# Antibody Fv variants against bacterial Hfq

Hfq is a bacterial RNA-binding protein that helps small RNAs pair with messenger RNAs. The site considered here consisted mostly of strands and adjoining loops, with a mix of charged, polar and hydrophobic side chains.

Target sequence: MAYPDFNADKPSAKKKGKKSHEKNRKPQDLFLLSARRNRTSVTVFLVNGFQMRGVITGFDSFVVILESDGKQQMLYKHAISTIVPIAAIDLKGAEESEE

Starting Fv, heavy and light chains: VH: QVQLVQSGAEVKKPGASVKVSCKASGYTFADQFIHWVRQAPGQGLEWMGYIEPRSGDTKYNEKFKGKATMTSDTSASTAYMELSSLRSDDTAVYYCARESPFTAFSLAYWGQGTTVTVSS VL: DIVMTQSPSTLSASVGDRVTITCKASQSIHGTLAWYQQKPGKAPKLLISDASSLQSGVPSRFSGSGSGTEFTLTISSLQPDDFATYFCQQDRLPPLTFGQGTKLEIK

Predicted starting complex, target first:
């Protein structure tokens, strides 16, 4: 019988000791990770003045994937001015969950 | 496939209250904002506010603060709007509406409207 | 509040005509404008979002243009089904505001 523990999901790196790099995550990444994990509704303001609504379901260094009604759009980060979540993002919780 | 079905017409006396319902289907109710828009007889459209059902977050047009109260019941996929202290100039058709996918505040899906008539 | 002003208030036209309806915003809304059609006793129907993006199922004779403060809805060749009231709506900032409407009547 497999026992889930606090690292039971397939974390790629084993966490036997504390990794010295865990606190170096950028606030941008923590924000996006938490918004994605919690499916926090966001309004995305684009630099051209348009605004979009949805849930962030993916991102990398260059893009954010926004989903609504089962449909996806990819937004380039340099086209984004501001991301406004409906509820405050817990940056400490996002850091602790990412391992 | 997205549907918003509103409760039936209401006739009320001044000073009463009314609660209009808006039952949603065809999508994940918690994930989409529900707006309320009114239209007095022979008049244009007036935005009253919205609710986000997942969080319960609301935004009211200042004109309707204290008049309208927006709530939702996610387990019933239903949004509600209560109007209090009704006056004759509250006589209107009240619509619920849902945003387009991705397009904040553009209202692609509308209920059929609920006529509220306030008369002595 | 962003005030939306439509012109004309009433427009008489014949089947086959090209018509335009203008909507002005009291401040820049960039391209965040929607157009709705409403027939008597019916809910409004979204025609165009983001100033120019035609909604699915809306005939291609409808088009929208503009940015900033001035926007137009154009119907290139009127059909009998197009006689209705048209509203613009800014969707930049709450409170969301509508133009007063343009009634398009058969001549």
């Amino acid at each position: 019988m497999a026992y889930p523990d606090f690292n039971a999901d397939k974390p790629s790196a084993k966490k036997k000791g504390k990794k010295s790099h865990e606190k170096n995550r950028k606030p941008q990444d923590l924000f996006l990770l938490s918004a994605r994990r919690n499916r926090t509704s966001v309004t995305v303001f684009l630099v051209n003045g348009f605004q979009m609504r949805g849930v962030i379901t993916g991102f990398d260094s260059f893009v954010v994937i926004l989903e609504s009604d089962g449909k996806q759009q990819m937004l380039y980060k340099h086209a984004i001015s501001t991301i406004v979540p409906i509820a405050a993002i817990d940056l400490k919780g996002a850091e602790e969950s990412e391992e | 496939q997205v549907q918003l079905v509103q409760s039936g017409a209401e006739v009320k006396k001044p000073g009463a209250s009314v609660k209009v319902s808006c039952k949603a289907s065809g999508y994940t109710f918690a994930d989409q904002f529900i707006h309320w828009v009114r239209q007095a007889p022979g008049q244009g459209l007036e935005w009253m506010g919205y609710i986000e059902p997942r969080s319960g977050d609301t935004k009211y047009n200042e004109k309707f603060k204290g008049k309208a109260t927006m709530t939702s019941d996610t387990s019933a996929s239903t949004a509600y709007m209560e109007l209090s202290s009704l006056r004759s100039d509250d006589t209107a058709v009240y619509y619920c509406a849902r945003e387009s996918p991705f397009t904040a505040f553009s209202l692609a899906y509308w209920g059929q409207g609920t006529t509220v008539t306030v008369s002595s | 509040d962003i005030v939306m002003t439509q012109s004309p208030s009433t427009l008489s036209a014949s089947v086959g005509d090209r018509v335009t309806i203008t909507c002005k915003a009291s401040q820049s809304i960039h391209g965040t404008l929607a157009w709705y059609q409403q027939k008597p006793g019916k809910a409004p129907k979204l025609l165009i979002s983001d100033a120019s993006s035609l909604q699915s199922g809306v005939p291609s004779r409808f088009s929208g243009s503009g940015s900033g403060t001035e926007f137009t809805l154009t119907i290139s060749s009127l059909q009998p089904d197009d006689f209705a009231t048209y509203f613009c709506q800014q969707d930049r900032l709450p409170p969301l505001t509508f133009g007063q409407g343009t009634k398009l009547e058969i001549k």

All structures and outcomes were computed rather than measured, with each effect drawn from a comparison of how predicted interfaces scored. Numbering is sequential along each chain. Binder residues are marked heavy or light, and all others belong to the target.

## Heavy-chain loops around target Arg39, Arg53 and Asp69

Candidate 1, heavy p.Tyr27Trp + p.Arg98Asn, was inferior to the starting design by the score. Heavy Arg98 had formed a salt bridge with target Asp69, which heavy Tyr27 only grazed. The variant could not be placed reliably. Losing the charge pair was a plausible cause, though neither mutation was tested alone.

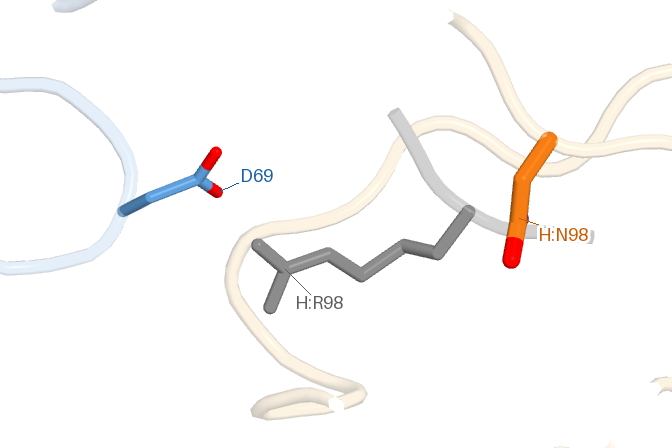
Heavy p.Arg98Asn beside target Asp69, with the old side chain gray, the new one orange and target residues blue. These views use one predicted model apiece and draw its polar contacts as dashes; the description keeps to bonds found in a majority of the models.

Candidate 2, heavy p.Arg54Trp + p.Ser55Trp, had weaker predicted binding than the start. In CDR-H2, heavy Arg54 had sat near the similarly charged target Arg39, while heavy Ser55 had no consistent partner. The model found no dependable binding arrangement, so two bulky rings may have cost more than any relief from repulsion.

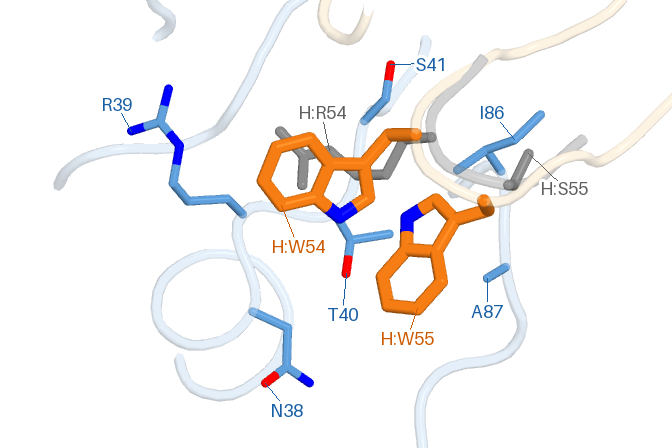
Heavy p.Arg54Trp + p.Ser55Trp near target Asn38 to Ser41, Ile86 and Ala87.

With heavy p.Glu99Asp + p.Phe102Met, candidate 3 was less likely to bind, by the model. In CDR-H3, heavy Glu99 had made a salt bridge with target Arg53. Heavy Phe102 had nestled against target Met52, Leu66 to Ser68 and Lys71 to Gln73, its backbone hydrogen-bonded to that of Arg53. The new placement was uncertain, but a shorter acid and a flexible replacement for the ring could each have fitted poorly.

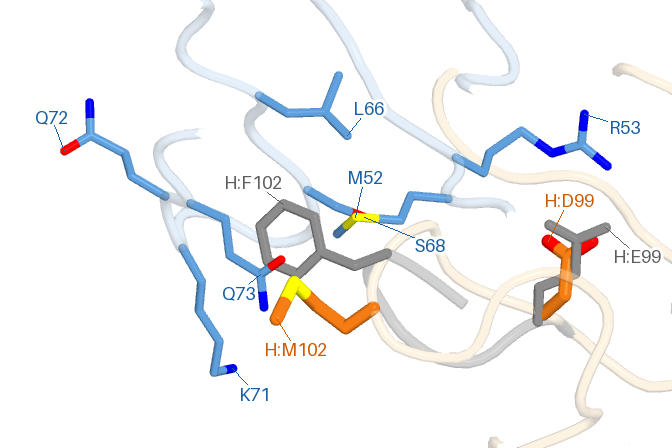
Heavy p.Glu99Asp + p.Phe102Met laid onto the earlier pose, with target Met52, Arg53 and Leu66.

Predicted affinity was lower for candidate 4, heavy p.Phe33Arg + p.Asp57Leu. Both original residues had rested against target Ile86, and heavy Phe33 also against Arg53. No trustworthy complex emerged, possibly because the new arginine brought positive charge close to target Arg53.

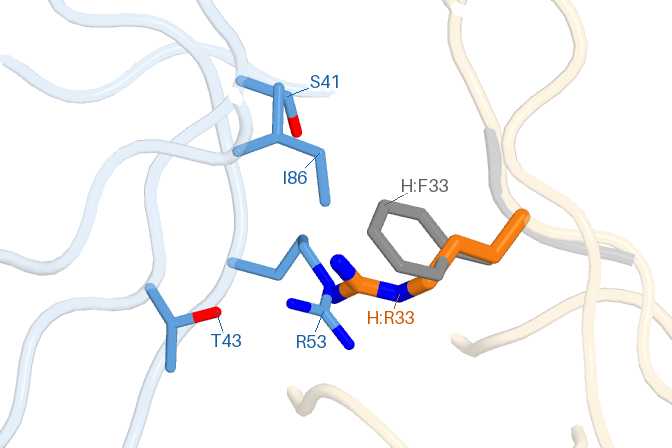
Heavy p.Phe33Arg overlaid on the earlier pose, with target Ser41, Thr43, Arg53 and Ile86.

Candidate 5, heavy p.Phe102Ser + light p.His30Gln, was expected to be a weaker binder. Its position on the target was unresolved. Light His30 had merely brushed target Gly49, so exchanging the well-surrounded heavy Phe102 for a small polar residue seemed the likelier cause.

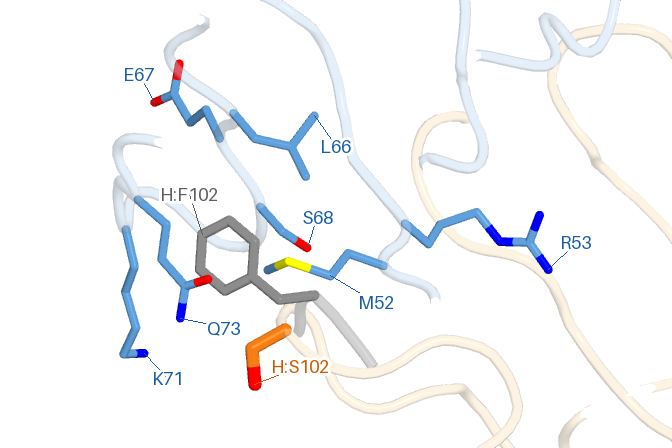
Heavy p.Phe102Ser laid onto the earlier pose, with target Met52, Leu66 and Lys71.

Heavy p.Glu99Ser + p.Phe105Ser made candidate 6 inferior by the score. Target Arg53 had been held by the charge of heavy Glu99 and the ring of heavy Phe105. Serine supplies neither, which may explain why the model settled on no clear complex.

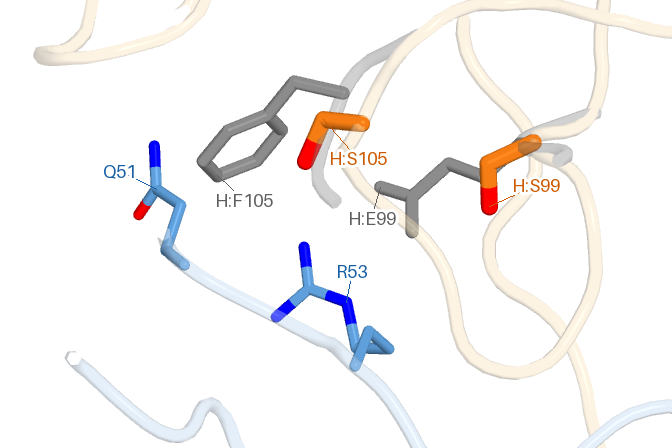
Heavy p.Glu99Ser + p.Phe105Ser overlaid on the earlier pose, with target Gln51 and Arg53.

Candidate 7 carried only heavy p.Phe102Trp, and predicted binding was weaker. Although tryptophan is also aromatic, the variant had no reliable placement, suggesting that the space beside target Met52 and Leu66 suited the size and shape of phenylalanine. The start remained the best design so far.

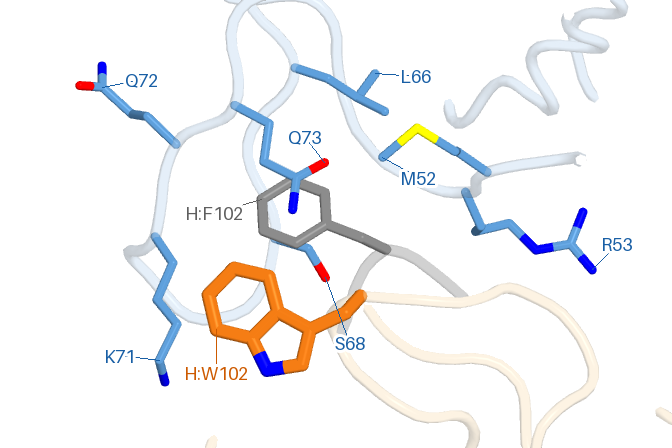
Heavy p.Phe102Trp laid onto the earlier pose, with target Met52, Leu66 and Gln73.

## CDR-H1, CDR-H2 and the light-chain edge

Candidate 8, heavy p.Glu52Tyr + light p.Asp91Thr, was superior by the score and became the best design so far. Heavy Glu52 had lain against target Ile86, and tyrosine kept that contact while reaching Ser41. An aromatic ring probably suited the hydrophobic isoleucine better than an acid did. Light residue 91 kept its backbone hydrogen bond to target Gln51, and the two mutations' effects were not separated.

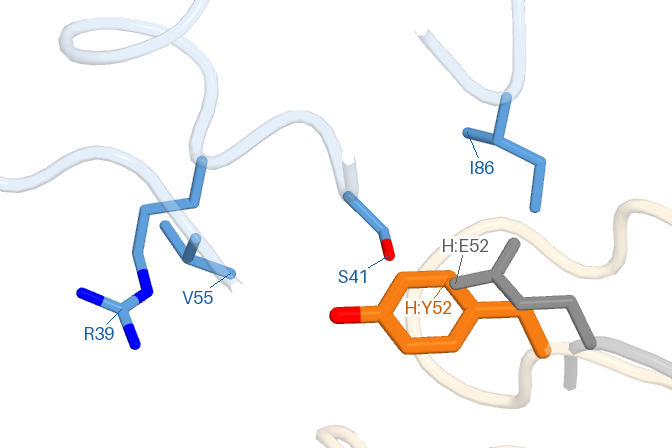
Heavy p.Glu52Tyr with target Arg39, Ser41, Val55 and Ile86.

Candidate 9 added heavy p.Gln32Leu + light p.Thr32Asn, and predicted affinity was higher, so both were kept. Heavy residue 32 traded a hydrogen bond to target Ser68 for contact with Asp69. Light Thr32 had leaned on target Gln51, whereas asparagine only skimmed Gly49 and Gln51. Heavy Arg54 also settled against target Arg39. These shifts did not clearly explain the gain.

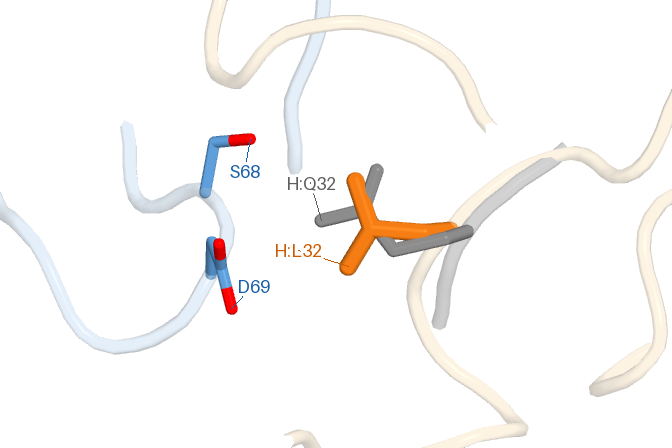
Heavy p.Gln32Leu with target Ser68 and Asp69.

With heavy p.Phe33Leu alone, candidate 10 had far stronger predicted binding and was carried forward. Phenylalanine had touched target Ser41, Arg53 and Ile86, while leucine retained only Arg53. Meanwhile heavy Tyr50 reached target Ile86 and heavy Tyr52 reached Thr40, although heavy Asp31 came near the similarly charged Glu67. The smaller hydrophobic side chain may have let the neighboring tyrosines settle onto the target.

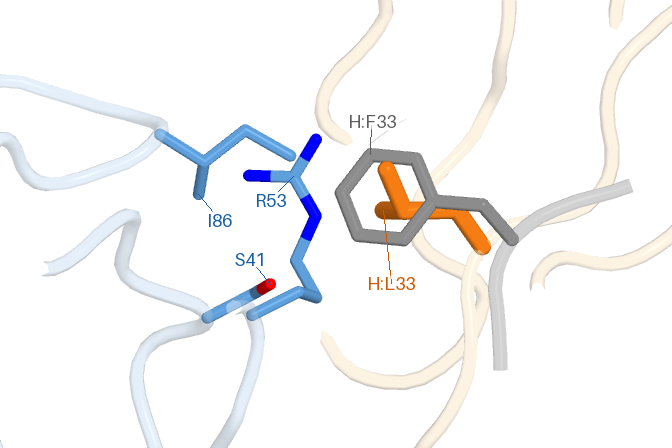
Heavy p.Phe33Leu with target Ser41, Arg53 and Ile86.

## The target's Gln51–Arg53 strand and nearby loops

Candidate 11, heavy p.Thr103Ile + p.Phe105Asn, was expected to be a stronger binder and became the best design so far. Heavy residue 105 switched from lying against target Arg53 to hydrogen-bonding with it, a role suited to an amide facing arginine. Heavy residue 103 stayed peripheral, now grazing target Gln51 as well as Arg53, and light Asn32 gained a hydrogen bond to the Gly49 backbone. The polar contacts may have helped, but neither mutation was isolated.

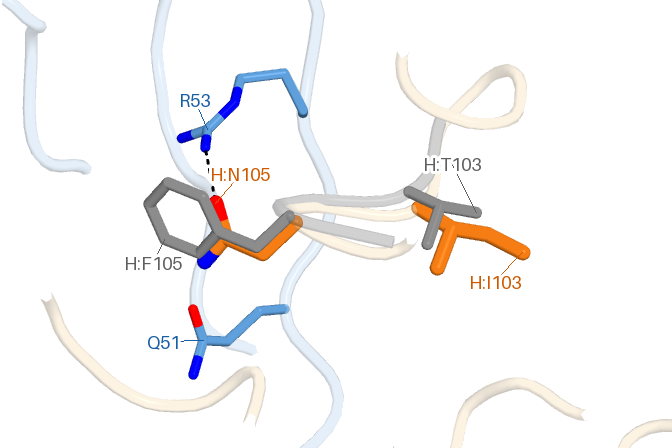
Heavy p.Thr103Ile + p.Phe105Asn with target Gln51 and Arg53.

Candidate 12, the reversion heavy p.Leu32Gln, left predicted affinity about the same and was not kept. The hydrogen bond to target Ser68 returned in place of the Asp69 contact, and heavy Asp31 no longer sat near Glu67. Either side chain apparently served, hinting that the light-chain mutation had mattered in candidate 9, although the background had since changed.

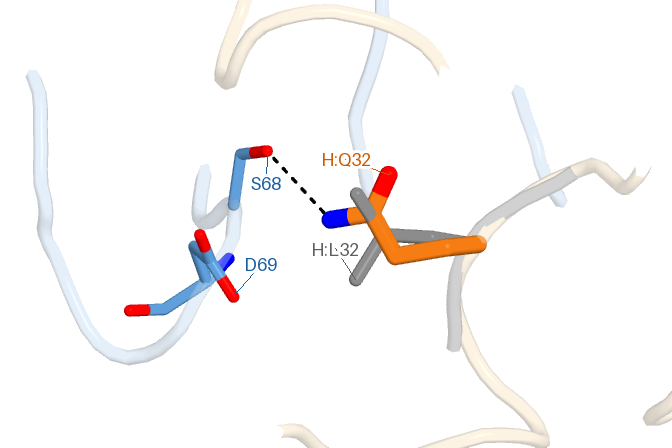
Heavy p.Leu32Gln with target Ser68 and Asp69.

Heavy p.Asp57Glu + light p.Arg92His left candidate 13 roughly level by the score, and neither was retained. The longer heavy Glu57 reached target Ala87 as well as Ile86. Light His92 kept the backbone hydrogen bond to target Gln51 and added one from its side chain. However, heavy Tyr50 left Ile86 and light Asn32 lost its bond to Gln51, so gains and losses may have cancelled.

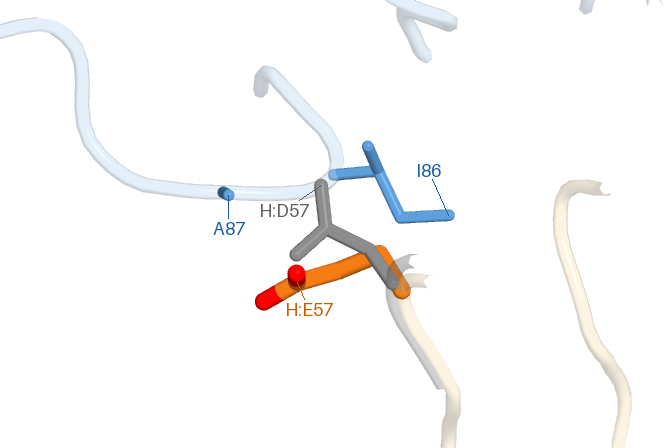
Heavy p.Asp57Glu with target Ile86 and Ala87.

Candidate 14, heavy p.Arg98Leu + p.Ile103Arg, was less likely to bind than candidate 11, by the model. Neither new side chain held a lasting target contact, so the salt bridge to Asp69 disappeared, along with the faint contacts of heavy Ile103. A regained backbone hydrogen bond from light Thr91 to target Gln51 did not compensate. As in candidate 1, losing heavy Arg98 was the probable but unproven cause.

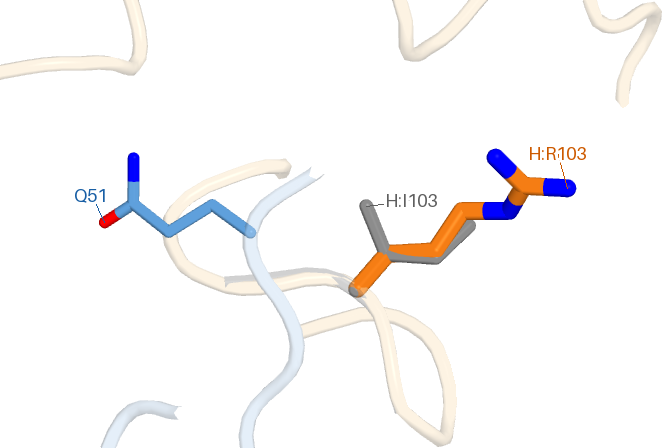
Heavy p.Ile103Arg with target Gln51.

For candidate 15, heavy p.Leu32Gln + p.Pro101Ser, predicted binding was essentially unchanged, and the pair was not adopted. Heavy Gln32 again bonded to target Ser68. Heavy Ser101 preserved proline's contact with target Asp69 and added a hydrogen bond, whose value may have been offset by a more flexible loop.

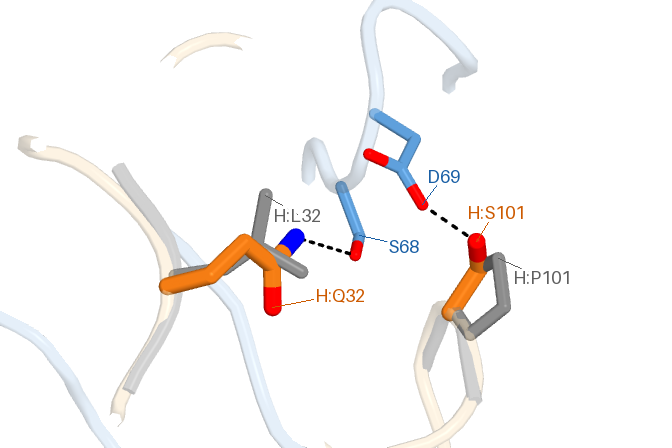
Heavy p.Leu32Gln + p.Pro101Ser with target Ser68 and Asp69.

Candidate 16, heavy p.Tyr50Glu + p.Ala104Asn, had lower predicted affinity than the best design so far. Heavy Glu50 gave up tyrosine's contact with target Ile86 and scarcely reached Arg53. Heavy Asn104 still lay against target Gln51 and Arg53 and hydrogen-bonded to both, but alanine's backbone-to-backbone bond with Gln51 was gone. Light Asn32 also lost its bond to target Gly49. Either mutation could have contributed.

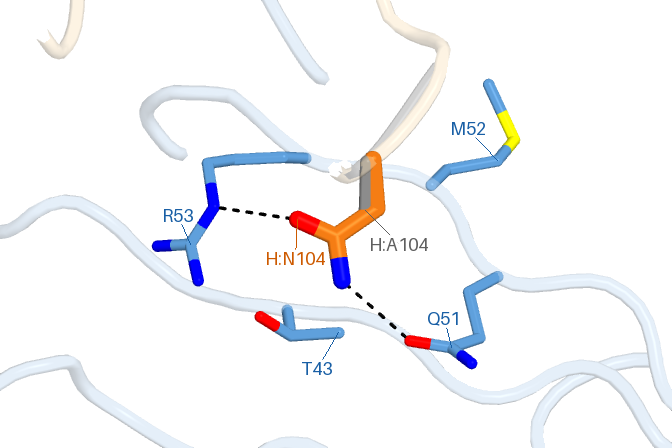
Heavy p.Ala104Asn in candidate 16, with target Thr43, Gln51, Met52 and Arg53.

Candidate 17, heavy p.Ala104Asn alone, was inferior by the score. Asparagine hydrogen-bonded to target Thr43, Gln51 and Arg53, and heavy Pro101 gained contact with Ser68 and Lys71. Yet the backbone pairing with Gln51 vanished again, as did the bonds from light Asn32 to Gly49 and light Arg92 to Gln51. The larger side chain probably disturbed the close fit of both chains along this strand.

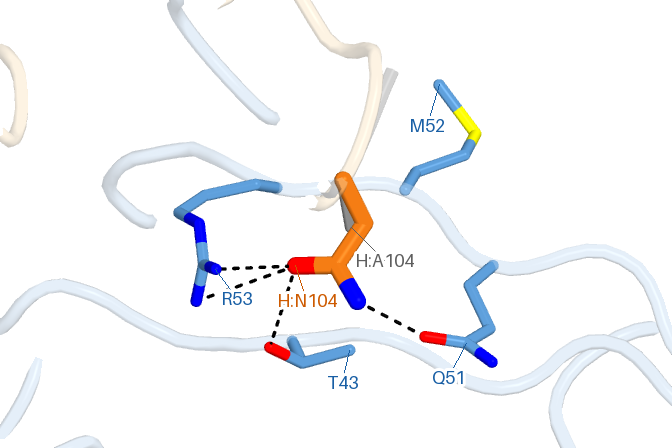
Heavy p.Ala104Asn in candidate 17, with target Thr43, Gln51, Met52 and Arg53.

## The whole interface

Candidate 11 was the best overall, with far stronger predicted binding than the start and a confidently modelled interface. It carried heavy p.Gln32Leu + p.Phe33Leu + p.Glu52Tyr + p.Thr103Ile + p.Phe105Asn and light p.Thr32Asn + p.Asp91Thr.

Final Fv: VH: QVQLVQSGAEVKKPGASVKVSCKASGYTFADLLIHWVRQAPGQGLEWMGYIYPRSGDTKYNEKFKGKATMTSDTSASTAYMELSSLRSDDTAVYYCARESPFIANSLAYWGQGTTVTVSS VL: DIVMTQSPSTLSASVGDRVTITCKASQSIHGNLAWYQQKPGKAPKLLISDASSLQSGVPSRFSGSGSGTEFTLTISSLQPDDFATYFCQQTRLPPLTFGQGTKLEIK

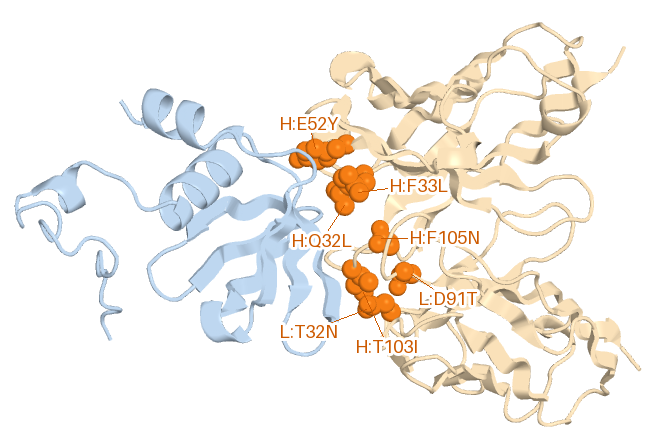
The final complex, with the target pale blue, the binder pale orange and side chains that differ from the start as orange spheres.

The predictions favored an interface centered on CDR-H3: heavy Phe102 against target Met52 and Leu66, positive heavy Arg98 opposite Asp69, negative heavy Glu99 opposite Arg53, and small heavy Ala104 pairing with the Gln51 backbone. Beside target Arg53, they strongly preferred leucine to phenylalanine at heavy 33. With support only from paired mutations, they also favored aromatic heavy Tyr52 near Ile86, and hydrogen-bonding amides at heavy 105 and light 32. Heavy 32, 57 and 101 and light 92 tolerated some change.

The predictions argued against replacing heavy Phe102, even with a larger ring, and against exchanging heavy Ala104's backbone bond for side-chain bonds. Less certainly, they disfavored disturbing either CDR-H3 salt bridge, placing positive charge at heavy 33, or crowding heavy 54 and 55 with tryptophans.